Designing a nanobody against a DUF2141 domain-containing protein

Target, a DUF2141 domain-containing protein from Bacteroidota: MKKISFILVFLLSFGIIAHSQSITFNITGIQKAIGRIHLGFFTNEKDYKIEKPTINKYISKKDLKNGKITVRFDDIPAGTYGVCLLDDENENGKMDYSFFIPQEGFGFSNYYHKGMSKPKFDSFKFDLDSGVHKVVEIKIRYM

Starting nanobody, numbered sequentially along the chain: EVQLVESGGGLVQAGGSLRLSCVASGITLDSPYVAWYRQPPGNERDWVATIFLFATYYADSVKGRFTVSRDNAKNTLYLQMNSLEPEDTATYYCWDGAAKIWGQGTLVTVSS

The two are predicted to dock like this:
């Protein structure tokens, strides 16, 4: 009697993690295999403006080939997102240069930013509908 | 005219706190890269703290004591400096990495 209850609880808990929708990111323009990629997911303009991502994902550069990485996530809830990318060549959160320009790259979902100000959320937002497999392009800009 | 203007410097006792502000005009300070640097008397300009998109970075000498933040509605970059030490004495500069411009600096003097 008691053993059946424990098995049922584990099965129900395991099933909650998997979503029917998924996102594949095609990341291009990566210049160096040093460090990691950091994806920040924002769900609205307000959180984007205060720079508080709802979801954070970290991607190893071990699969880097010809400046490109492709990664898939199955654990992102359905909703509206804008994704910002940091090419964090300093994984410990430090700048290796003590004086001048960092060598870190950045990017935005489905939007190649060229300006001096961050783009508006509406410029790079997208919808992830339930049951949809979405492909998102991010091209990295270095300053 | 495009410029960055720092303020909030002054004389403070060791262990005290100070909040620096950097207000942009002619551009938005909603840049992908903004930073604080400092120049101690007779020394080179040293990096202090950076906001890069949604992440913050700190020099080891200030980590845990200083906090960088940005209020895009006020077009202002902040540096909250706590537990100040005499070694923090410097002219503090705001930097916009996208526009590649410096502010004119604000002097912070920390006395024993």
């Amino acid at each position: 009697m008691k053993k059946i209850s424990f098995i049922l609880v584990f099965l129900l808990s395991f099933g909650i993690i998997a979503h029917s929708q998924s996102i594949t990111f095609n990341i291009t323009g990566i210049q160096k295999a040093i460090g990691r990629i950091h994806l920040g997911f924002f769900t609205n303009e307000k959180d984007y403006k205060i720079e508080k991502p709802t979801i954070n994902k970290y991607i190893s550069k071990k699969d880097l080939k010809n400046g490109k990485i492709t990664v898939r996530f199955d654990d992102i809830p359905a909703g509206t997102y804008g994704v910002c990318l940091l090419d964090d060549e300093n994984e410990n959160g430090k700048m290796d240069y003590s004086f001048f320009i960092p060598q870190e790259g950045f990017g935005f979902s489905n939007y190649y930013h060229k300006g001096m100000s961050k783009p508006k959320f509406d410029s790079f937002k997208f919808d992830l509908d339930s049951g949809v497999h979405k492909v998102v392009e991010i091209k990295i800009r270095y300053m | 005219e495009v410029q960055l203007v720092e303020s909030g410097g002054g004389l403070v006792q060791a262990g005290g706190s100070l909040r620096l502000s950097c207000v942009a005009s002619g551009i938005t300070l909603d840049s992908p890269y903004v930073a604080w640097y400092r120049q101690p008397p007779g020394n080179e300009r040293d990096w202090v703290a950076t906001i890069f998109l949604f992440a913050t970075y700190y020099a080891d000498s200030v980590k845990g004591r200083f906090t960088v933040s940005r209020d895009n509605a006020k077009n202002t970059l902040y540096l909250q400096m706590n537990s100040l030490e005499p070694e923090d004495t410097a002219t503090y500069y705001c930097w916009d990495g996208a526009a590649k411009i410096w502010g004119q600096g604000t002097l912070v003097t920390v006395s024993s």

All structures here are predictions, and every gain, loss or tie in binding is computed rather than measured.

Round 1. What happens when the nanobody changes Y to A at position 33 (CDR1) and T to L at position 50 (CDR2)? Y33 packs on target P102, and T50 on target M95.

Result: Computed binding holds steady, so the starting design remains the template, the best so far. A33 meets target M143, while L50 and binder W95 take over P102, perhaps compensating for the lost ring.

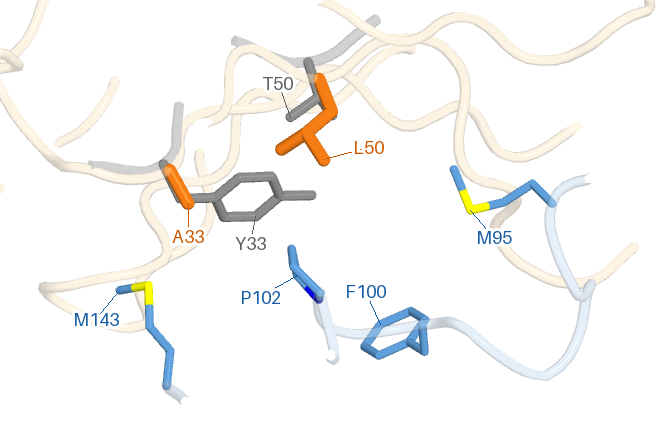
Y to A at position 33 and T to L at position 50 near target M95, P102 and M143, with old side chains gray, new ones orange and target residues blue. Throughout, dashed lines are the polar contacts of just the one model drawn; the description keeps to bonds found in a majority of the models.

Round 2. Binder Y57 in CDR2 rests against target G93 and M95. What does Y to Q at position 57 do?

Result: Predicted affinity is about the same, and the template stays. Q57 only grazes target D88, Y97 and E104, suggesting that the ring contributes little here.

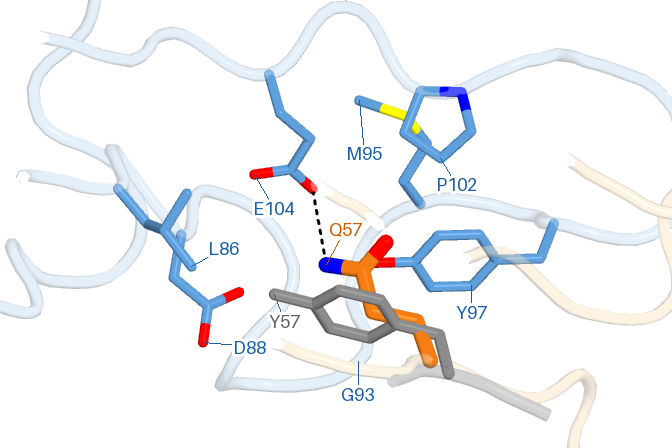
Y to Q at position 57, with target G93, M95, Y97 and E104.

Round 3. How does the design fare with D to Q at position 30 and A to R at position 99 (CDR3)? D30 forms a salt bridge and backbone hydrogen bond with target K118 but lies near negatively charged target E51. A99 brushes target M116.

Result: Computed binding goes up, and both mutations enter the template. Q30 keeps the backbone bond, giving up both the salt bridge and the repulsion. R99 packs on M116 and hydrogen-bonds to its backbone and to target S117, which binder T28 releases. Either mutation could explain the gain.

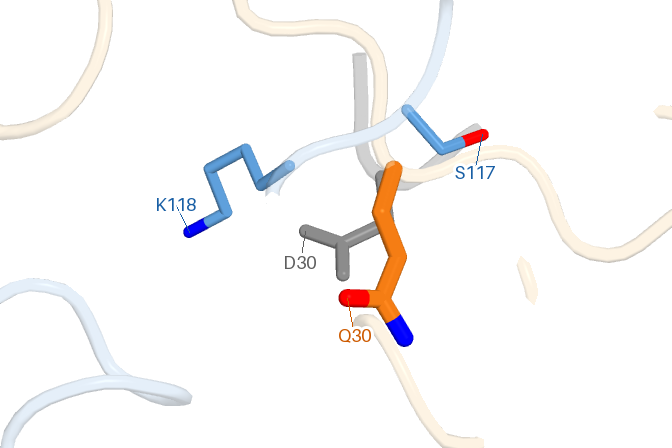
D to Q at position 30, with target S117 and K118.

Round 4. What follows from P to I at position 32, Y to F at position 33 and T to P at position 50? P32 packs on target F106 and S117, Y33 now lies against target I101, and T50 skims that same residue.

Result: Predicted affinity rises, and all three are carried forward. I32 adds packing on target M116 and K118, plus a backbone hydrogen bond to M116, possibly because isoleucine has the backbone NH that proline lacks. F33 meets target P102, P50 has no stable partner, and binder Q30 gains hydrogen bonds to target K49 and K118. No mutation can be credited alone.

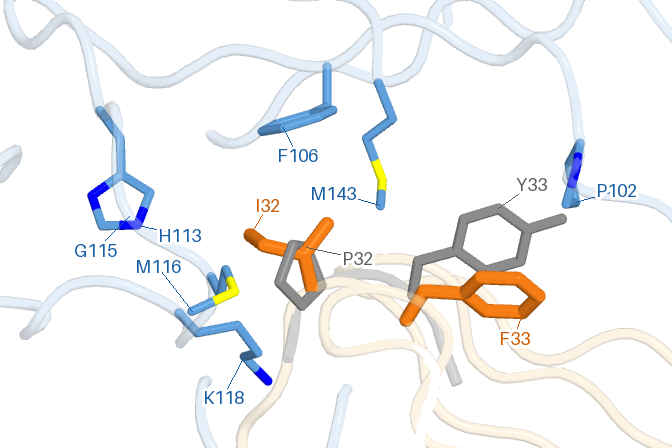
P to I at position 32 and Y to F at position 33, with target P102, F106, M116 and K118.

Round 5. Binder I32 lies against target F106 and M116 through K118, S31 grazes the latter stretch, and A55 brushes target L86. What comes of S to D at position 31, I to T at position 32 and A to T at position 55?

Result: Computed binding goes down sharply, and the template stands. The nanobody shifts. D31 forms a salt bridge with target K49, but T32 hardly reaches K118 and T55 has no lasting contact. Losing isoleucine's hydrophobic packing plausibly contributes.

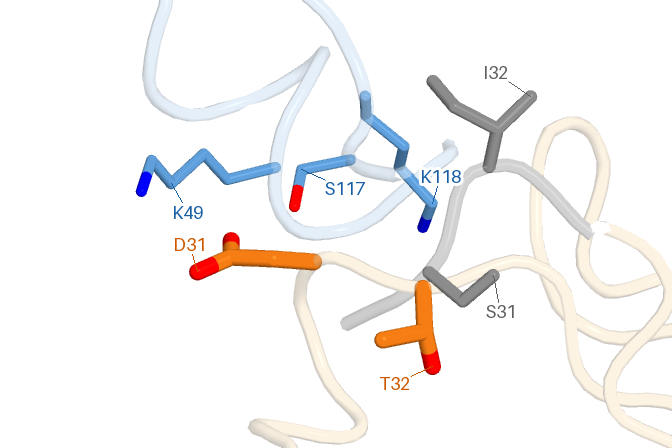
S to D at position 31 and I to T at position 32, with the earlier binder overlaid and target K49, S117 and K118.

Round 6. What about Q to D at position 30 with F to D at position 54? Q30 bonds to target K49 and K118, while F54 in CDR2 nestles among target H38, L39, G40, F42, C84, L85 and L86.

Result: Predicted affinity falls steeply, so neither is kept. No reliable binding arrangement emerges. The starting design accommodates D30, making a charge in F54's largely hydrophobic pocket the likelier cause.

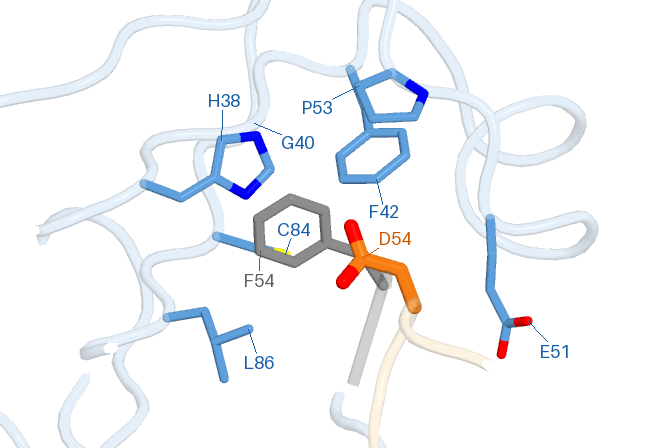
F to D at position 54, with target H38, F42, C84 and L86.

Round 7. Binder F54 occupies that pocket, A98 and R99 pack on target M116, and R99 bonds to target S117. What is the effect of F to D at position 54, A to S at position 98 and R to A at position 99?

Result: The template stays, as computed binding goes far down and the nanobody cannot be placed with confidence. Aspartate at 54 is again the suspect, although the CDR3 mutations may add to the loss.

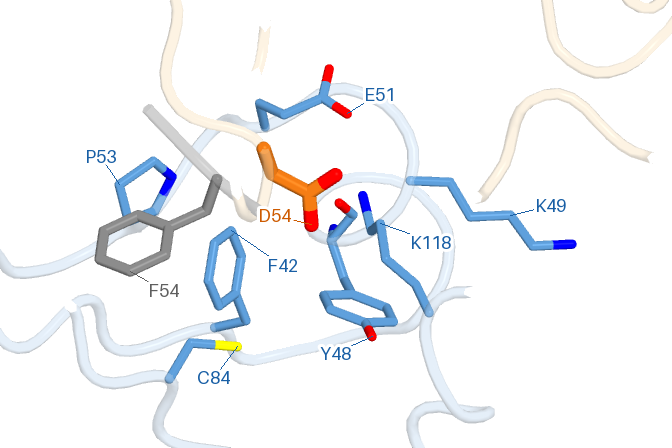
F to D at position 54, laid onto the earlier pose, with target F42, E51, P53 and C84.

Round 8. Binder L53 packs on target C84, L86 and F108, and its backbone bonds to target K118. How does L to Y at position 53 compare?

Result: This single mutation makes predicted affinity fall heavily and is dropped. The model finds no dependable pose, probably because tyrosine is too bulky or polar for this hydrophobic spot.

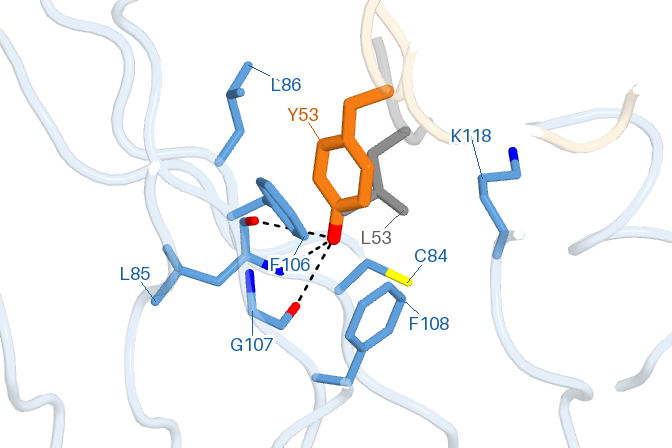
L to Y at position 53, with target C84, L86, F106 and F108.

Round 9. Binder T56 in CDR2 has no consistent target partner. What does T to A at position 56 do?

Result: Computed binding goes down a long way, and T56 stays. A56 also lacks a partner, so local contacts do not explain the loss. Binder Q30 loses its hold on target K49 and one bond to K118, hinting at an indirect effect on loop positioning.

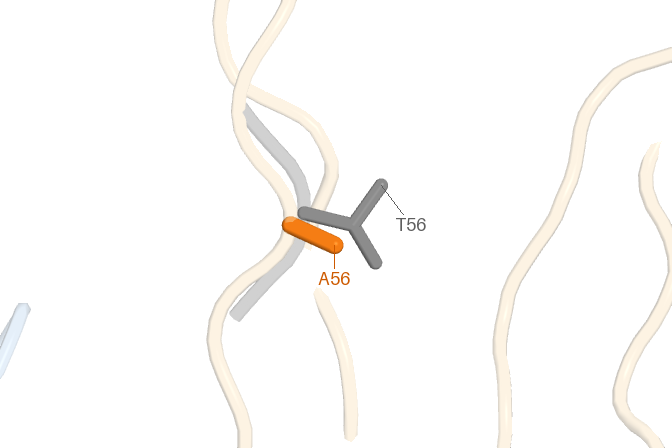
T to A at position 56, with no target residue close enough to draw.

Round 10. What happens with I to L at position 32 and F to W at position 54? I32 covers target F106 and M116 through K118, and F54 sits in the pocket around target F42 and L86.

Result: Predicted affinity falls markedly, and both are discarded. Both keep the old contacts, with L32 adding target M143 and W54 adding target E51 and P53, but binder Q30 lets go of target K49. The new shapes may displace the loops despite touching more residues.

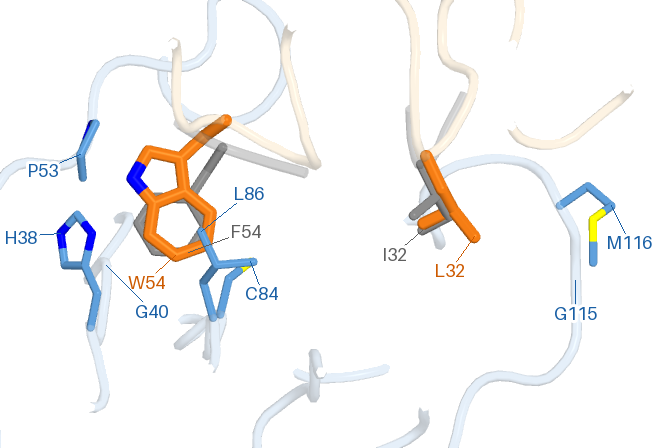
I to L at position 32 and F to W at position 54, with target H38, P53, L86 and M116.

Round 11. Binder S31 skims target M116 through K118, while R99 packs on M116 and bonds to S117. What follows from S to Y at position 31 and R to F at position 99?

Result: A large fall in predicted affinity leaves the template in place. Y31 adds no real contact, F99 leaves the target, and binder Q30 loses two hydrogen bonds. Removing arginine's contacts may be part of the cost.

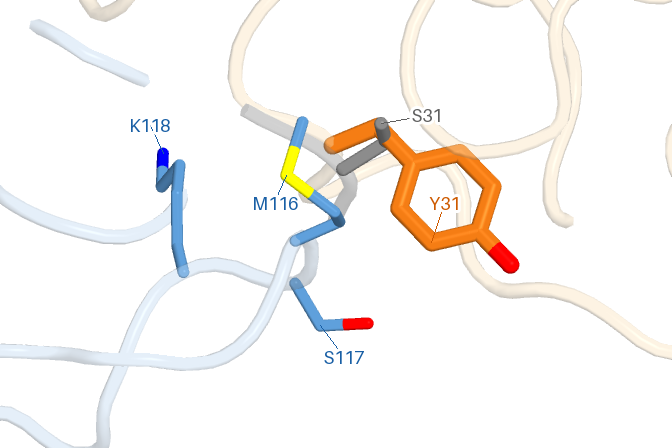
S to Y at position 31, with target M116, S117 and K118.

Round 12. In the current template, binder Y57 hydrogen-bonds to target E104. What does Y to Q at position 57 do here?

Result: Computed binding goes up, and Q57 joins the template. It packs on target K94 and Y97 and bonds to the backbone of target M95. Binder F33 and Y37 also engage Y97. Since this mutation is neutral in round 2, its benefit apparently depends on the mutations adopted since.

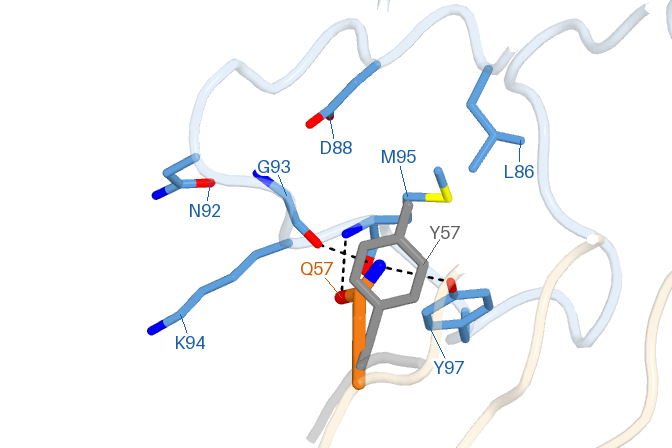
Y to Q at position 57, with target K94, M95 and Y97.

Round 13. What comes of F to L at position 52, F to L at position 54 and R to N at position 99? F52 packs on target L86, M95, P102, E104 and F106, F54 fills its pocket, and R99 holds target M116 and S117.

Result: Predicted affinity falls substantially, and the template is retained. The nanobody moves, and none of the new residues keeps a steady contact. Leucines may be too small to replace the rings, though the arginine loss clouds that reading.

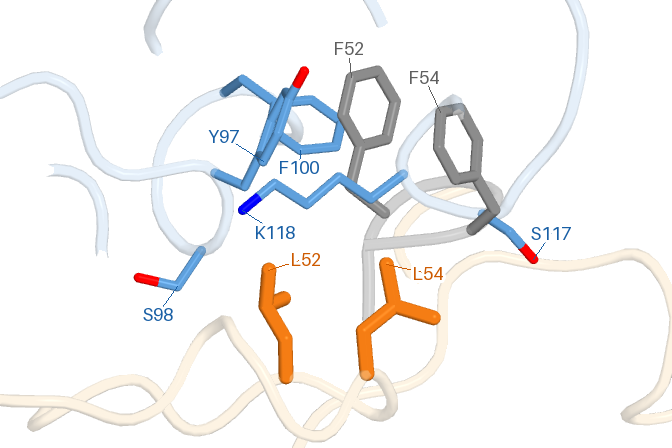
F to L at positions 52 and 54, with the earlier binder overlaid and target Y97, F100 and K118.

Round 14. Binder S31 lightly touches target M116 through K118, and L53 packs on target C84, L86, F106 and F108. How do S to R at position 31 and L to D at position 53 fare?

Result: Down goes computed binding, by a wide margin, and neither is adopted. In a shifted pose, R31 bonds to the K118 backbone, while D53 lies near like-charged target E51. A charge probably suits leucine's hydrophobic site poorly.

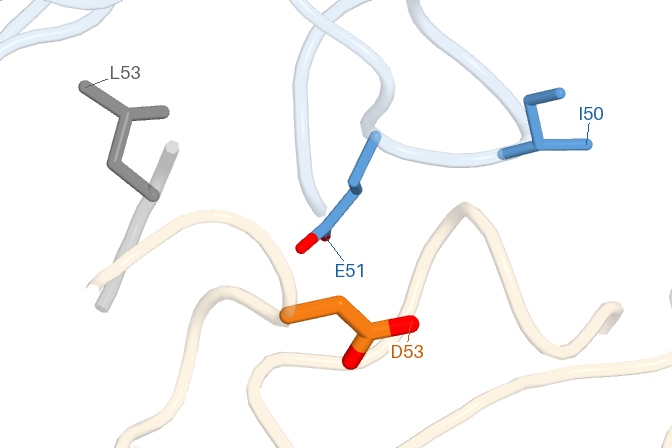
L to D at position 53, with the earlier binder overlaid and target I50 and E51.

Round 15. Binder K100 in CDR3 leans on target I101. What does K to N at position 100 do?

Result: Predicted affinity barely moves, so the template stays. N100 has no steady partner, and binder Y37 and W95 each lose a hydrogen bond, suggesting these contacts are dispensable.

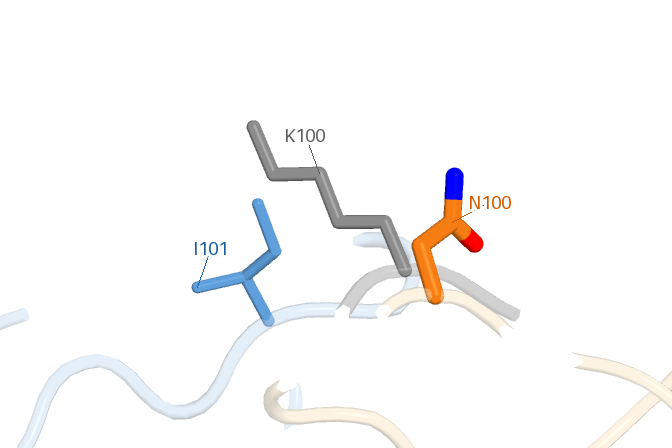
K to N at position 100, with target I101.

Round 16. What happens with Q to M at position 30, S to T at position 31 and W to Y at position 95? Q30 bonds to target K49 and K118, S31 grazes target M116 through K118, and W95 packs on target F100 and bonds to its backbone.

Result: Computed binding is essentially unchanged, as is the template. M30 packs on both lysines and keeps the K118 backbone bond, T31 bonds to the M116 backbone, and Y95 reproduces tryptophan's contacts. The new contacts may offset glutamine's lost hydrogen bonds.

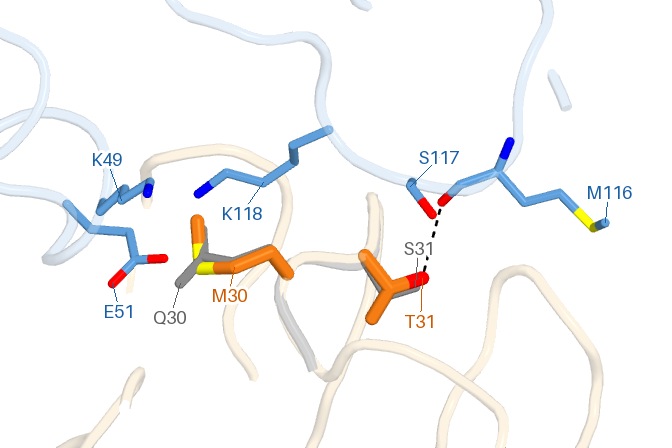
Q to M at position 30 and S to T at position 31, with target K49, M116 and K118.

The best design is the round 12 template, carrying Q30, I32, F33, P50, Q57 and R99. Its interface is confidently modelled, and its predicted affinity is far above the starting design's.

Final nanobody: EVQLVESGGGLVQAGGSLRLSCVASGITLQSIFVAWYRQPPGNERDWVAPIFLFATQYADSVKGRFTVSRDNAKNTLYLQMNSLEPEDTATYYCWDGARKIWGQGTLVTVSS

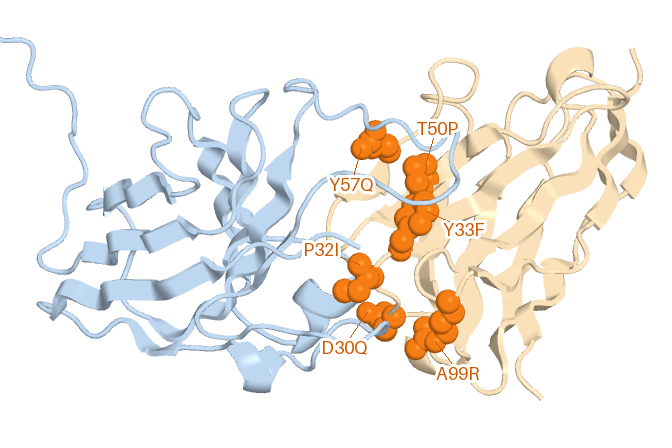
The final complex, with the target pale blue, the nanobody pale orange and side chains that differ from the start as orange spheres.

What does this target want from a binder? The predictions favor a hydrophobic CDR2 core of F52, L53 and F54, fitted against target F42, C84, L86, F106 and F108. They favor isoleucine at binder position 32 and arginine at 99 along target M116 and S117, and an uncharged glutamine or methionine at 30 between target K49 and K118. Binder Q57, F33 and Y37 engage the loop around target Y97, while framework D60 and R70 form salt bridges with target K94 and E51.

Binder positions 95 and 100 appear more forgiving. The predictions argue against charges at 53 or 54, larger rings at either, smaller residues in place of the CDR2 phenylalanines, and alanine at 56, even though T56 makes no steady contact with the target.